# Shaping a nanobody against Orientia purine nucleoside phosphorylase

The target, purine nucleoside phosphorylase from Orientia: MQNLIPDNISYKFFDKSFIQSSGVYSLSHQDNKTINSKQVANNRQLVINYFSAKGLMILNQKHGNSVYYAKEINCMHEPIADGVVTNLSQLILGIQTADCVPVLLFDRDGTTIGAAHCGWRGTKANILKNVIYLMRNLNNMVNIKAIVGPAIQQASYEVDQNLYSAFIQENSDYQSFFKPLDFDGKFLFDLVGLVQAKLLEENVEIVKVYQDNTYLLPKLYPSYRRDRHINYHILSTIVINNA

The starting nanobody: QVQLVETGGGLVQPGGSLRLSCTASGFISKLSIMNWVRQAPGKGLEWLSGIFGASKRTYYADSVKGRFTISRDNAKNTLYLQMNSLQPDDTAVYFCAKQSISSSFLVGNIDGMDYWGQGTQVTVSS

Modelled complex:
């Protein structure tokens, strides 16, 4: 029986249970204004230790479609990007979310990995296509697999007419991800479903989709939609172990 | 408001071939999977094959791989199943079914199929 995930790939979605065992969890000063840079560095080191890795790549995410190619273990800055790719072993790729969809990507042999922050803007602007394109340029013509992490689910994701119209004006096929509510101009949006469709468009095999609704699980997940003022994010991580 | 109508069923001898068609009336998003499912006499539903409209990526159950070919004409809103090397245990009612991509989506998951045709009978007998 063939394993869907290579033995040399490790991944984890770090949530509030990790915070409770290690104190206040933040990977950026902007997540918690009362946490200092020493605490951020310590929290990042806990993630590195969890995987016995050499480094952790954190992005300055802007809900766009830019992708960073990580070529060094020790990057002294946080690149402006919403996706990241590497072929380095022992470099953890990290994506921070609170309701947006984290996607982890890897090739069949575990030689190239990627991660993407999929909000509605970035998903519409093809962040996943950009991550997948870069991965295929580094490791030509290989099959890519994906894991879709915890996010806000359709039942909790109310959106307005403006967002709906922006999607439908581009492509009427998007209407299948929206359920009209009884009130004029409101819809329930299946962003996770759209992310899966975007992966299928690129011939990516989806090996796991987390069903957790971040809005409905406050003891486990942060949710911007629920809380409005959040101090931390889910950190979704993937790494190539030493072979 | 989506209606699916299968055609092309009938009686065929062992080793023979049939081509099934499923025509949709109403809107079928290219960002969905269209499937073929069968029910043999006295048995449950068996998923056979699916096709994603946008990329035309195909999926097959092991029981039919190599003998059956799924295809889709998005312009005609029509799904096809070419069935070759038919045997008596292929006797069943064949359904087409639409599957939306959702957070609980799994390829071949019959519970996730939201629109079904009425079915067409295929009988493989000498």
């Amino acid at each position: 029986m063939q394993n869907l995930i290579p033995d040399n790939i490790s991944y984890k979605f770090f949530d509030k249970s990790f915070i409770q065992s290690s104190g206040v969890y933040s990977l950026s000063h902007q997540d918690n204004k009362t946490i200092n840079s020493k605490q951020v560095a310590n929290n990042r080191q806990l993630v590195i230790n969890y995987f016995s890795a050499k480094g952790l790549m954190i992005l300055n995410q802007k809900h766009g479609n830019s992708v960073y190619y990580a070529k060094e273990i020790n990057c002294m800055h946080e690149p402006i990007a919403d996706g990241v790719v590497t072929n380095l072993s022992q470099l953890i790729l990290g994506i921070q979310t609170a309701d947006c969809v984290p996607v982890l990507l890897f090739d069949r042999d575990g030689t190239t990995i990627g991660a993407a922050h999929c909000g509605w803007r970035g998903t519409k602007a093809n962040i996943l296509k950009n991550v997948i394109y870069l991965m295929r340029n580094l490791n030509n013509m290989v099959n890519i697999k994906a894991i879709v992490g915890p996010a806000i689910q359709q039942a909790s994701y109310e959106v307005d007419q403006n967002l709906y119209s922006a999607f439908i004006q581009e492509n009427s096929d998007y209407q299948s991800f929206f359920k009209p509510l009884d009130f004029d101009g409101k819809f329930l949006f299946d962003l996770v479903g759209l992310v899966q469709a975007k992966l299928l468009e690129e011939n990516v095999e989806i090996v796991k989709v987390y069903q957790d609704n971040t809005y409905l699980l406050p003891k486990l997940y942060p949710s911007y939609r629920r809380d409005r003022h959040i101090n931390y994010h889910i950190l979704s991580t993937i790494v190539i172990n030493n072979a | 408001q989506v209606q699916l109508v299968e055609t092309g069923g009938g009686l065929v001898q062992p080793g023979g071939s049939l081509r099934l068609s499923c025509t949709a009336s109403g809107f079928i998003s290219k960002l969905s999977i269209m499937n073929w499912v069968r029910q043999a006499p006295g048995k449950g539903l068996e998923w056979l094959s699916g096709i994603f409209g946008a990329s035309k990526r195909t999926y097959y159950a092991d029981s039919v791989k190599g003998r059956f070919t799924i295809s889709r004409d998005n312009a005609k809103n029509t799904l096809y199943l070419q069935m070759n090397s038919l045997q008596p245990d292929d006797t069943a009612v064949y359904f087409c079914a639409k599957q939306s991509i959702s957070s609980s989506f799994l390829v071949g998951n019959i519970d996730g199929m939201d629109y079904w045709g009425q079915g067409t009978q295929v009988t493989v007998s000498s």

The site is mostly helical. The target's Tyr174, Phe177, Ala197 and Leu200 offer nonpolar surface near the acidic Asp173 and Glu201, while Gln153, Asp190, Gln196 and Gln211 offer hydrogen-bond partners. The nanobody starts with CDR1 against Asp173, CDR2 against Leu200 and Asn203, and CDR3 around Gln196.

Numbering runs sequentially along each chain, with no antibody scheme; every residue named here above 150 is the target's, and the rest are the binder's. All structures and verdicts on binding come from prediction, not measurement.

## Leu31→Trp and Arg57→Ile

The binder's Leu31 rests against the target's Asp173, Tyr174, Phe177 and Glu201, and Arg57 hydrogen-bonds to the backbone of Asn203. What happens with tryptophan at 31 and isoleucine at 57?

Predicted affinity increases, and both swaps carry forward. Trp31 keeps leucine's neighbours, reaches Ala197 and hydrogen-bonds to Glu201, while Ile57 lies against Leu200 and Asn203. The binder's Lys30 also gains a salt bridge to Glu201. An indole, with its broad face and NH donor, plausibly suits this mixed surface, though either swap could be responsible.

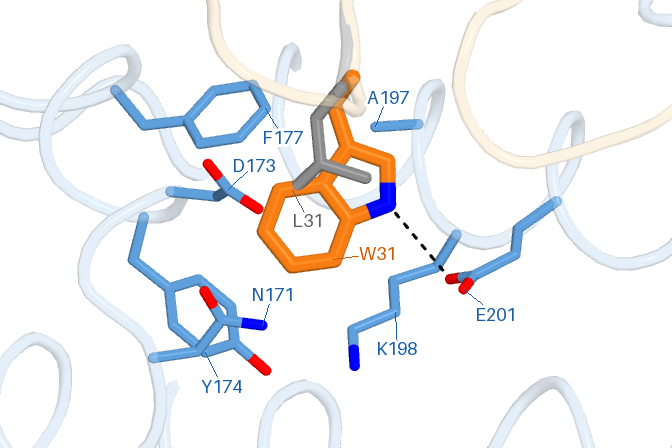
Leu31→Trp near Tyr174, Phe177 and Glu201, with the old side chain gray, the new one orange and target residues blue. Dashes in these pictures mark polar contacts in a single prediction; the text counts only contacts that most of the models share.

## Ile101→Phe and Ser103→Val

In CDR3, Ile101 contacts the target's Gln196 and Ala197. Ser103 touches Val192 and hydrogen-bonds to Gln153 and, through its backbone, to Asp190, Gln196 and Gln211. How do phenylalanine and valine fare here?

The variant is predicted to bind far worse. Phe101 adds contacts with Gly193 and Leu200, but Val103 only grazes Gln211, and the backbone bonds from 102 and 103 disappear. The extra bulk probably displaces the loop.

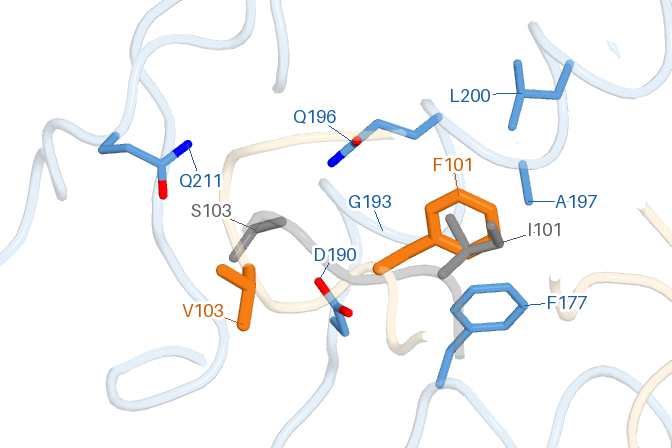
Ile101→Phe and Ser103→Val with the target's Gln196, Ala197 and Gln211.

## Lys30→Leu and Trp31→Leu

Lys30 touches the target's Asp173 and pairs with Glu201, while Trp31 covers the aromatic patch of Tyr174 and Phe177. What if both become leucine?

Predicted affinity decreases sharply. Leu30 stays against Asp173 and Leu31 still meets the aromatic rings, but neither engages Glu201. Leaving that carboxylate without these polar partners is a likely cost.

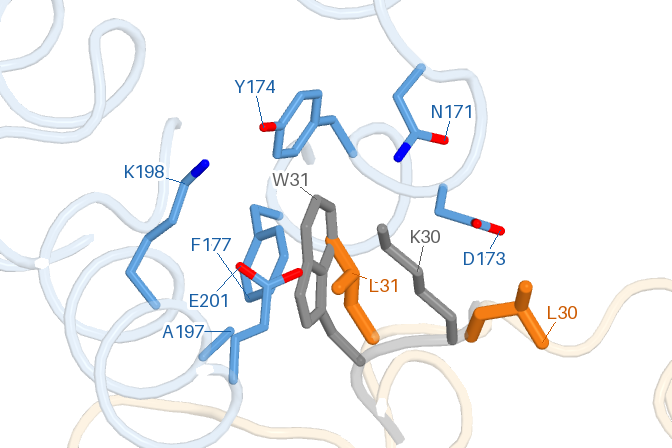
Lys30→Leu and Trp31→Leu beside the target's Asp173, Phe177 and Glu201.

## Trp31→Leu and Ala54→Lys

Trp31 hydrogen-bonds to the target's Glu201, which Ala54 of CDR2 also touches. What follows from leucine at 31 and lysine at 54?

This pair is predicted to bind worse. Lys54 forms a salt bridge with Glu201, but Lys30 loses its own, and leucine cannot supply the indole's hydrogen bond. The new charge pair seems merely to replace an existing one.

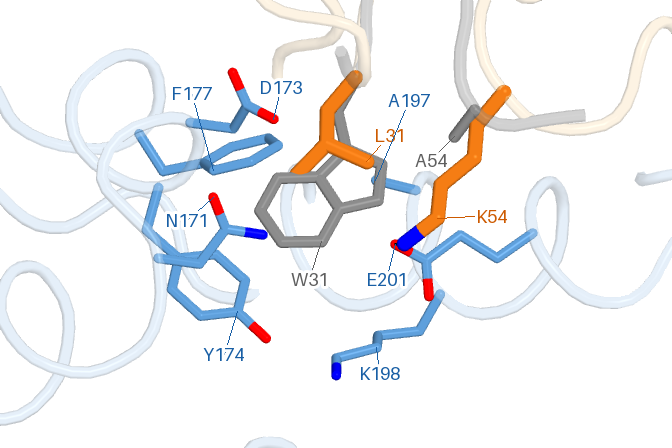
Trp31→Leu and Ala54→Lys with the target's Tyr174, Phe177 and Glu201.

## Ser102→Leu and Phe105→Tyr

The backbone of Ser102 bonds to the target's Gln196, and Phe105 brushes Gln196 and Leu200. What do leucine and tyrosine do in their places?

They bring a large decrease in predicted affinity. Both make only glancing contacts, and the backbone bond from 102 is gone. Leucine may be too large to let the loop sit close, although tyrosine could contribute.

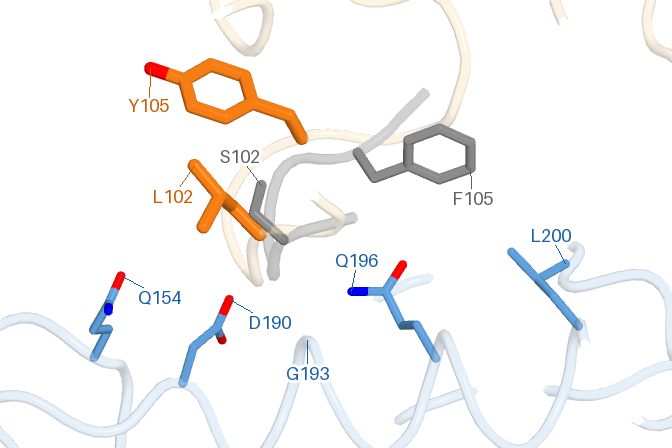
Ser102→Leu and Phe105→Tyr near the target's Asp190, Gln196 and Leu200.

## Trp31→Arg and Phe105→Met

Trp31 spans the target's aromatic patch and Glu201, whereas Phe105 only skims the surface. How does the design respond to arginine at 31 and methionine at 105?

It is predicted to bind much worse, and no reliable bound arrangement emerges. Arginine could in principle pair with Glu201, but it may be a poor substitute for a broad ring over nonpolar surface.

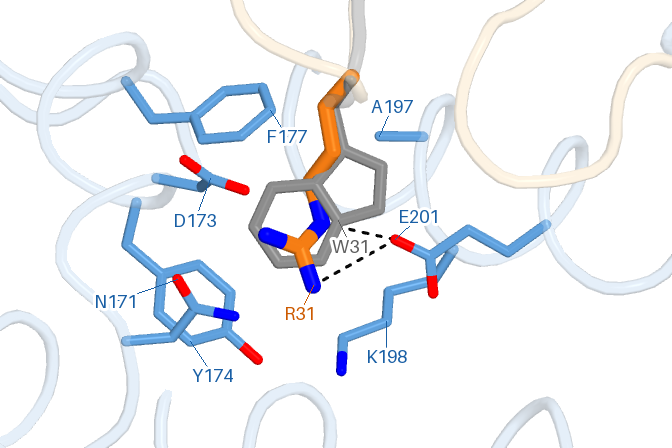
Trp31→Arg with the target's Asp173, Phe177 and Glu201.

## Ser103→Ala and Leu106→Lys

Ser103 bonds to the target's Gln153 through its hydroxyl and to Asp190, Gln196 and Gln211 through its backbone. Leu106 has no lasting contact. What comes of alanine at 103 and lysine at 106?

The variant is predicted to bind better and becomes the best design so far. Ala103 gives up Gln153 but keeps the backbone bonds and the contact with Val192, so the hydroxyl appears dispensable. Lys106 finds no steady partner, and the contacts do not explain the gain.

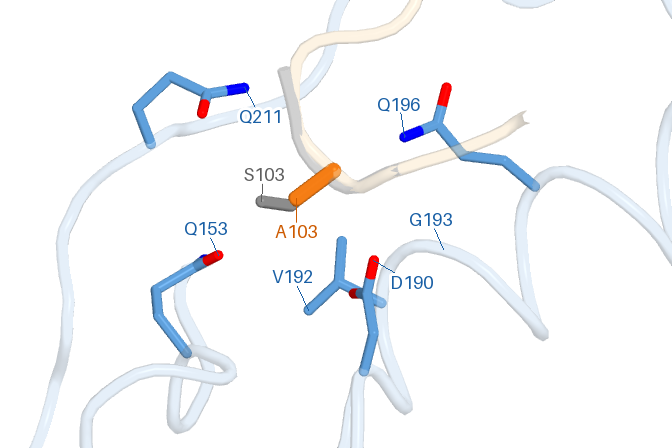
Ser103→Ala among the target's Gln153, Asp190, Val192 and Gln211.

## Lys30→Arg and Trp31→Ser

Lys30 and Trp31 both engage the target's Asp173 and Glu201, and the tryptophan also covers Tyr174, Phe177 and Ala197. What if they become arginine and serine?

Predicted affinity falls steeply, and the nanobody cannot be placed with confidence. Arginine preserves the charge, so suspicion falls on serine, which is probably too small to cover the patch.

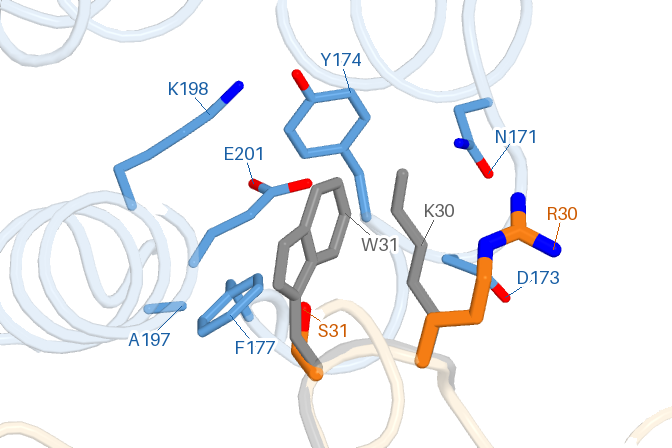
Lys30→Arg and Trp31→Ser laid onto the earlier design's pose, near the target's Asp173, Phe177 and Glu201.

## Lys30→Gly and Ala103→Ser

Lys30 pairs with the target's Glu201, and Ala103 sits against Val192. What is the effect of glycine at 30 with serine back at 103?

The result is much weaker predicted binding. Ser103 regains its bond to Gln153, while Gly30 offers only a backbone bond to Asp173. The salt bridge goes, and the binder's Phe27, Ser29 and Ala54 lose contacts too, suggesting that CDR1 shifts without the lysine.

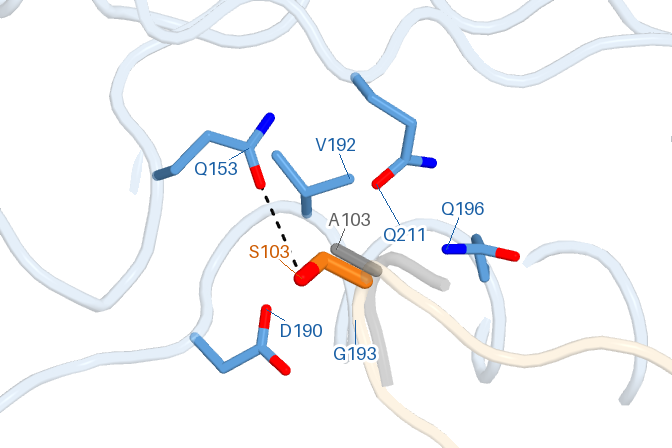
Ala103→Ser with the target's Gln153, Val192 and Gln196.

## Phe27→Asn and Trp31→Val

Phe27 leans on the target's Asp173 and Gln175, and Trp31 lies across the aromatic patch. How do asparagine at 27 and valine at 31 compare?

They are predicted to bind far worse. Asn27 has no stable contact. Val31 reaches Tyr174, Phe177 and Ala197 but neither acidic residue, and the Lys30 salt bridge is lost. Removing both rings likely leaves CDR1 covering too little surface.

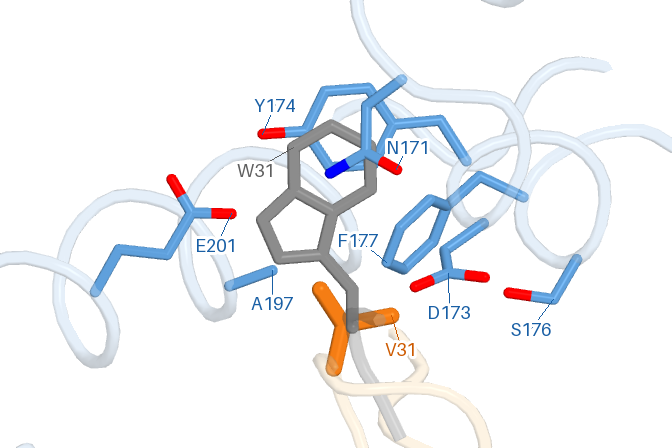
Trp31→Val beside the target's Tyr174, Phe177 and Ala197.

## Trp31→Leu and Ile57→Arg

Trp31 donates a hydrogen bond to the target's Glu201, and Ile57 touches Asn203. What happens when both return to their starting residues?

Predicted affinity decreases. Leu31 touches the same residues as tryptophan but lacks the hydrogen bond, Lys30 loses its salt bridge, and Arg57 only brushes Asn203, Val204 and Glu205. Tryptophan may help position the neighbouring lysine, though the two reversions cannot be weighed separately.

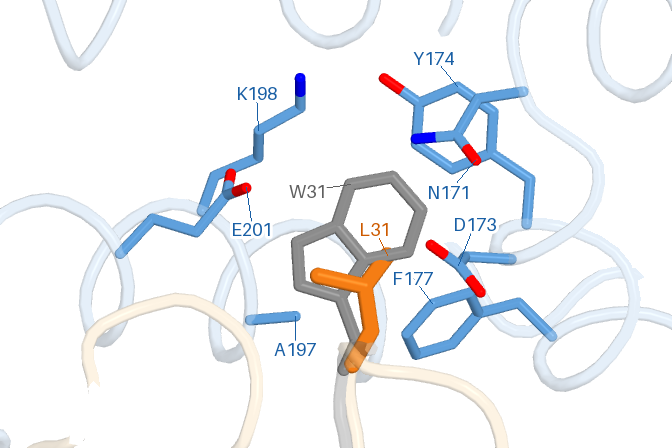
Trp31→Leu with the target's Tyr174, Ala197 and Glu201.

## Ser55→Leu and Ser102→Phe

Ser55 lightly contacts the target's Leu200 and Glu201, while the backbone of Ser102 bonds to Gln196. What do leucine at 55 and phenylalanine at 102 change?

Predicted binding becomes far worse, with no trustworthy pose from which to read contacts. Crowding at 102 would fit the earlier leucine variant there, but the swap at 55 may also matter.

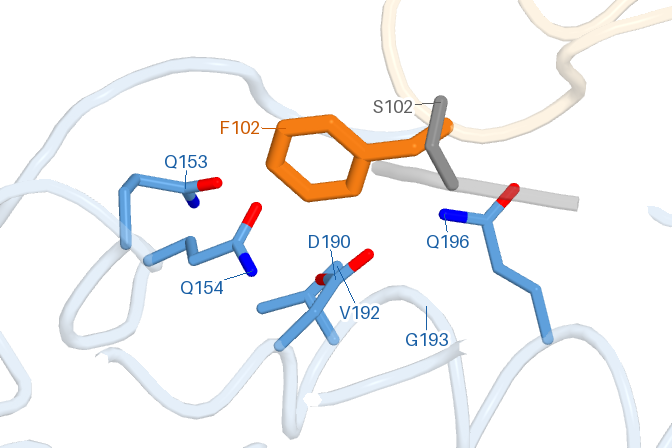
Ser102→Phe near the target's Asp190, Gly193 and Gln196.

## Trp31→Val and Ile101→Asn

Trp31 and Ile101 both meet the target's Ala197, with the first also on the aromatic patch and the second on Gln196. How do valine at 31 and asparagine at 101 perform?

Predicted affinity decreases greatly, and the binding geometry is uncertain. Shrinking one side chain and making the other polar probably strips nonpolar cover from around Ala197.

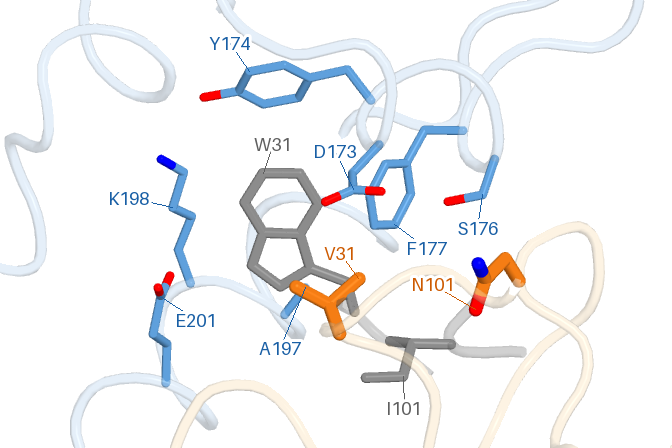
Trp31→Val and Ile101→Asn laid onto the earlier design's pose, with the target's Phe177 and Ala197.

## Trp31→Ile and Ala54→Tyr

Trp31 bonds to the target's Glu201, and Ala54 rests beside that glutamate. What if 31 becomes isoleucine and 54 becomes tyrosine?

The combination is predicted to bind much worse. Tyr54 hydrogen-bonds to Asp173 and Ile31 still meets the aromatic patch, but position 31 loses Ala197 and Glu201, and the Lys30 salt bridge breaks. A ring in CDR2 apparently does not make up for the one removed from CDR1.

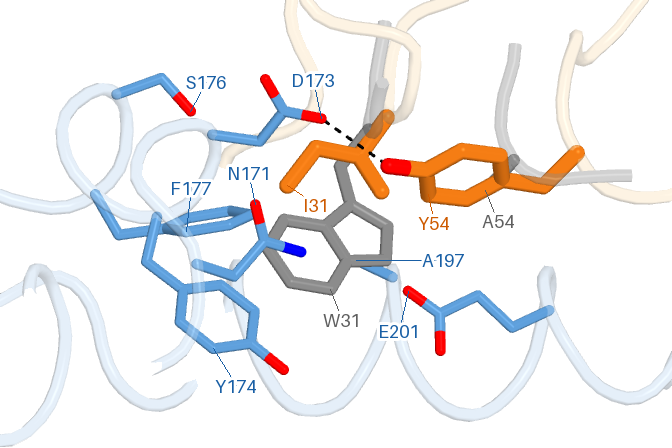
Trp31→Ile and Ala54→Tyr near the target's Asp173, Phe177 and Glu201.

## Ser29→Leu and Phe52→Trp

Ser29 hydrogen-bonds to the target's Ser176 and the backbone of Asp173, while Phe52 lies against Leu200 and Glu201. What results from leucine at 29 and tryptophan at 52?

A large drop in predicted affinity follows, and the complex has no dependable pose. Leucine cannot make the hydroxyl's bonds and tryptophan may crowd the helix, but neither explanation can be confirmed.

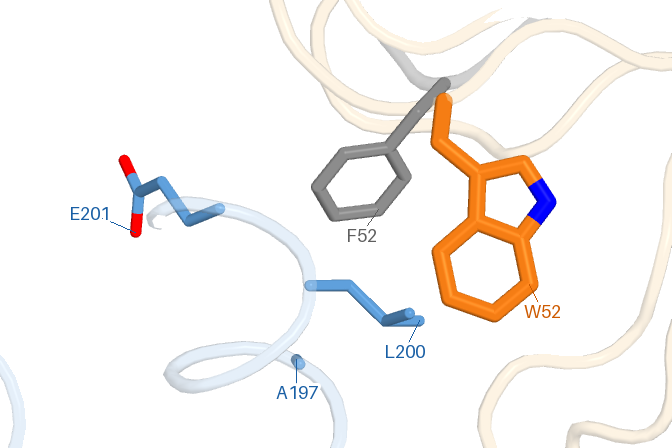
Phe52→Trp laid onto the earlier design's pose, beside the target's Ala197, Leu200 and Glu201.

## Val107→Pro and Asp111→Gly

Neither Val107 nor Asp111 in CDR3 keeps a steady contact with the target. What happens when they become proline and glycine?

Predicted affinity increases, making this the best design so far. The new residues also lack steady contacts, but the binder's Ile101 now reaches Phe177. Proline restricts the backbone and glycine frees it, so the loop may settle into a more suitable shape. Removing a negative charge could also help at this acidic site.

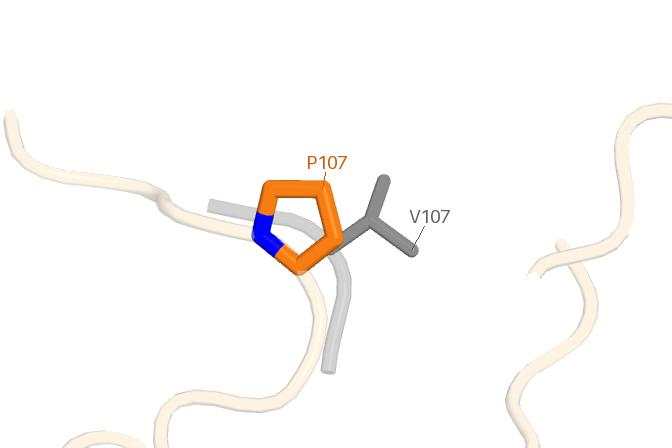
Val107→Pro, with no target residue close enough to be drawn.

## Lys30→Arg and Ile57→Arg

Lys30 touches the target's Asp173 and pairs with Glu201, and Ile57 lies against Leu200 and Asn203. How does arginine fare at both positions?

The variant is predicted to bind worse. Arg30 forms salt bridges with both Asp173 and Glu201, but Arg57 only grazes Asn203 and Glu205, and Ile101 loses Phe177. The lost nonpolar contact may outweigh the added charge pair; the effect of Arg30 alone is unknown.

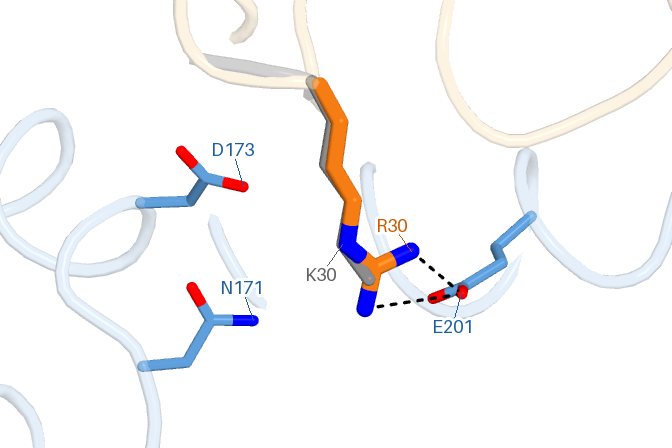
Lys30→Arg with the target's Asn171, Asp173 and Glu201.

## The resulting design

The best design overall: QVQLVETGGGLVQPGGSLRLSCTASGFISKWSIMNWVRQAPGKGLEWLSGIFGASKITYYADSVKGRFTISRDNAKNTLYLQMNSLQPDDTAVYFCAKQSISASFKPGNIGGMDYWGQGTQVTVSS

It carries Leu31→Trp, Arg57→Ile, Ser103→Ala, Leu106→Lys, Val107→Pro and Asp111→Gly. It is predicted to bind far better than the starting nanobody, with a confidently modelled interface.

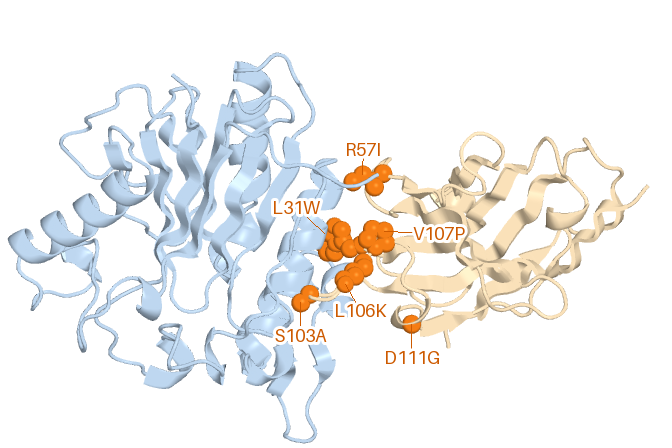
The whole final complex, with the target pale blue, the binder pale orange and side chains that differ from the start as orange spheres.

## What this target wants

Because the swaps come in pairs, preferences at single positions are inferences. In CDR1, the predictions favor a large aromatic hydrogen-bond donor at 31, covering the target's Tyr174, Phe177 and Ala197 while bonding to Glu201. Every variant that replaces Trp31 is predicted to bind worse. Beside it, they favor lysine at 30 to pair with Glu201, with Ser29 and Phe27 holding the region around Asp173.

In CDR2, the favored design sets nonpolar Phe52 and Ile57 against Leu200 and keeps 54 and 55 small. In CDR3, it uses isoleucine at 101 against Phe177 and Ala197, and small residues at 102 and 103 that let the backbone bond to Asp190, Gln196 and Gln211. Loop positions without steady contacts also count, as Pro107 and Gly111 together show.

The predictions argue against bulk at 102 or 103, an uncharged residue at 30, arginine at 57, and new salt bridges that come at the expense of existing contacts.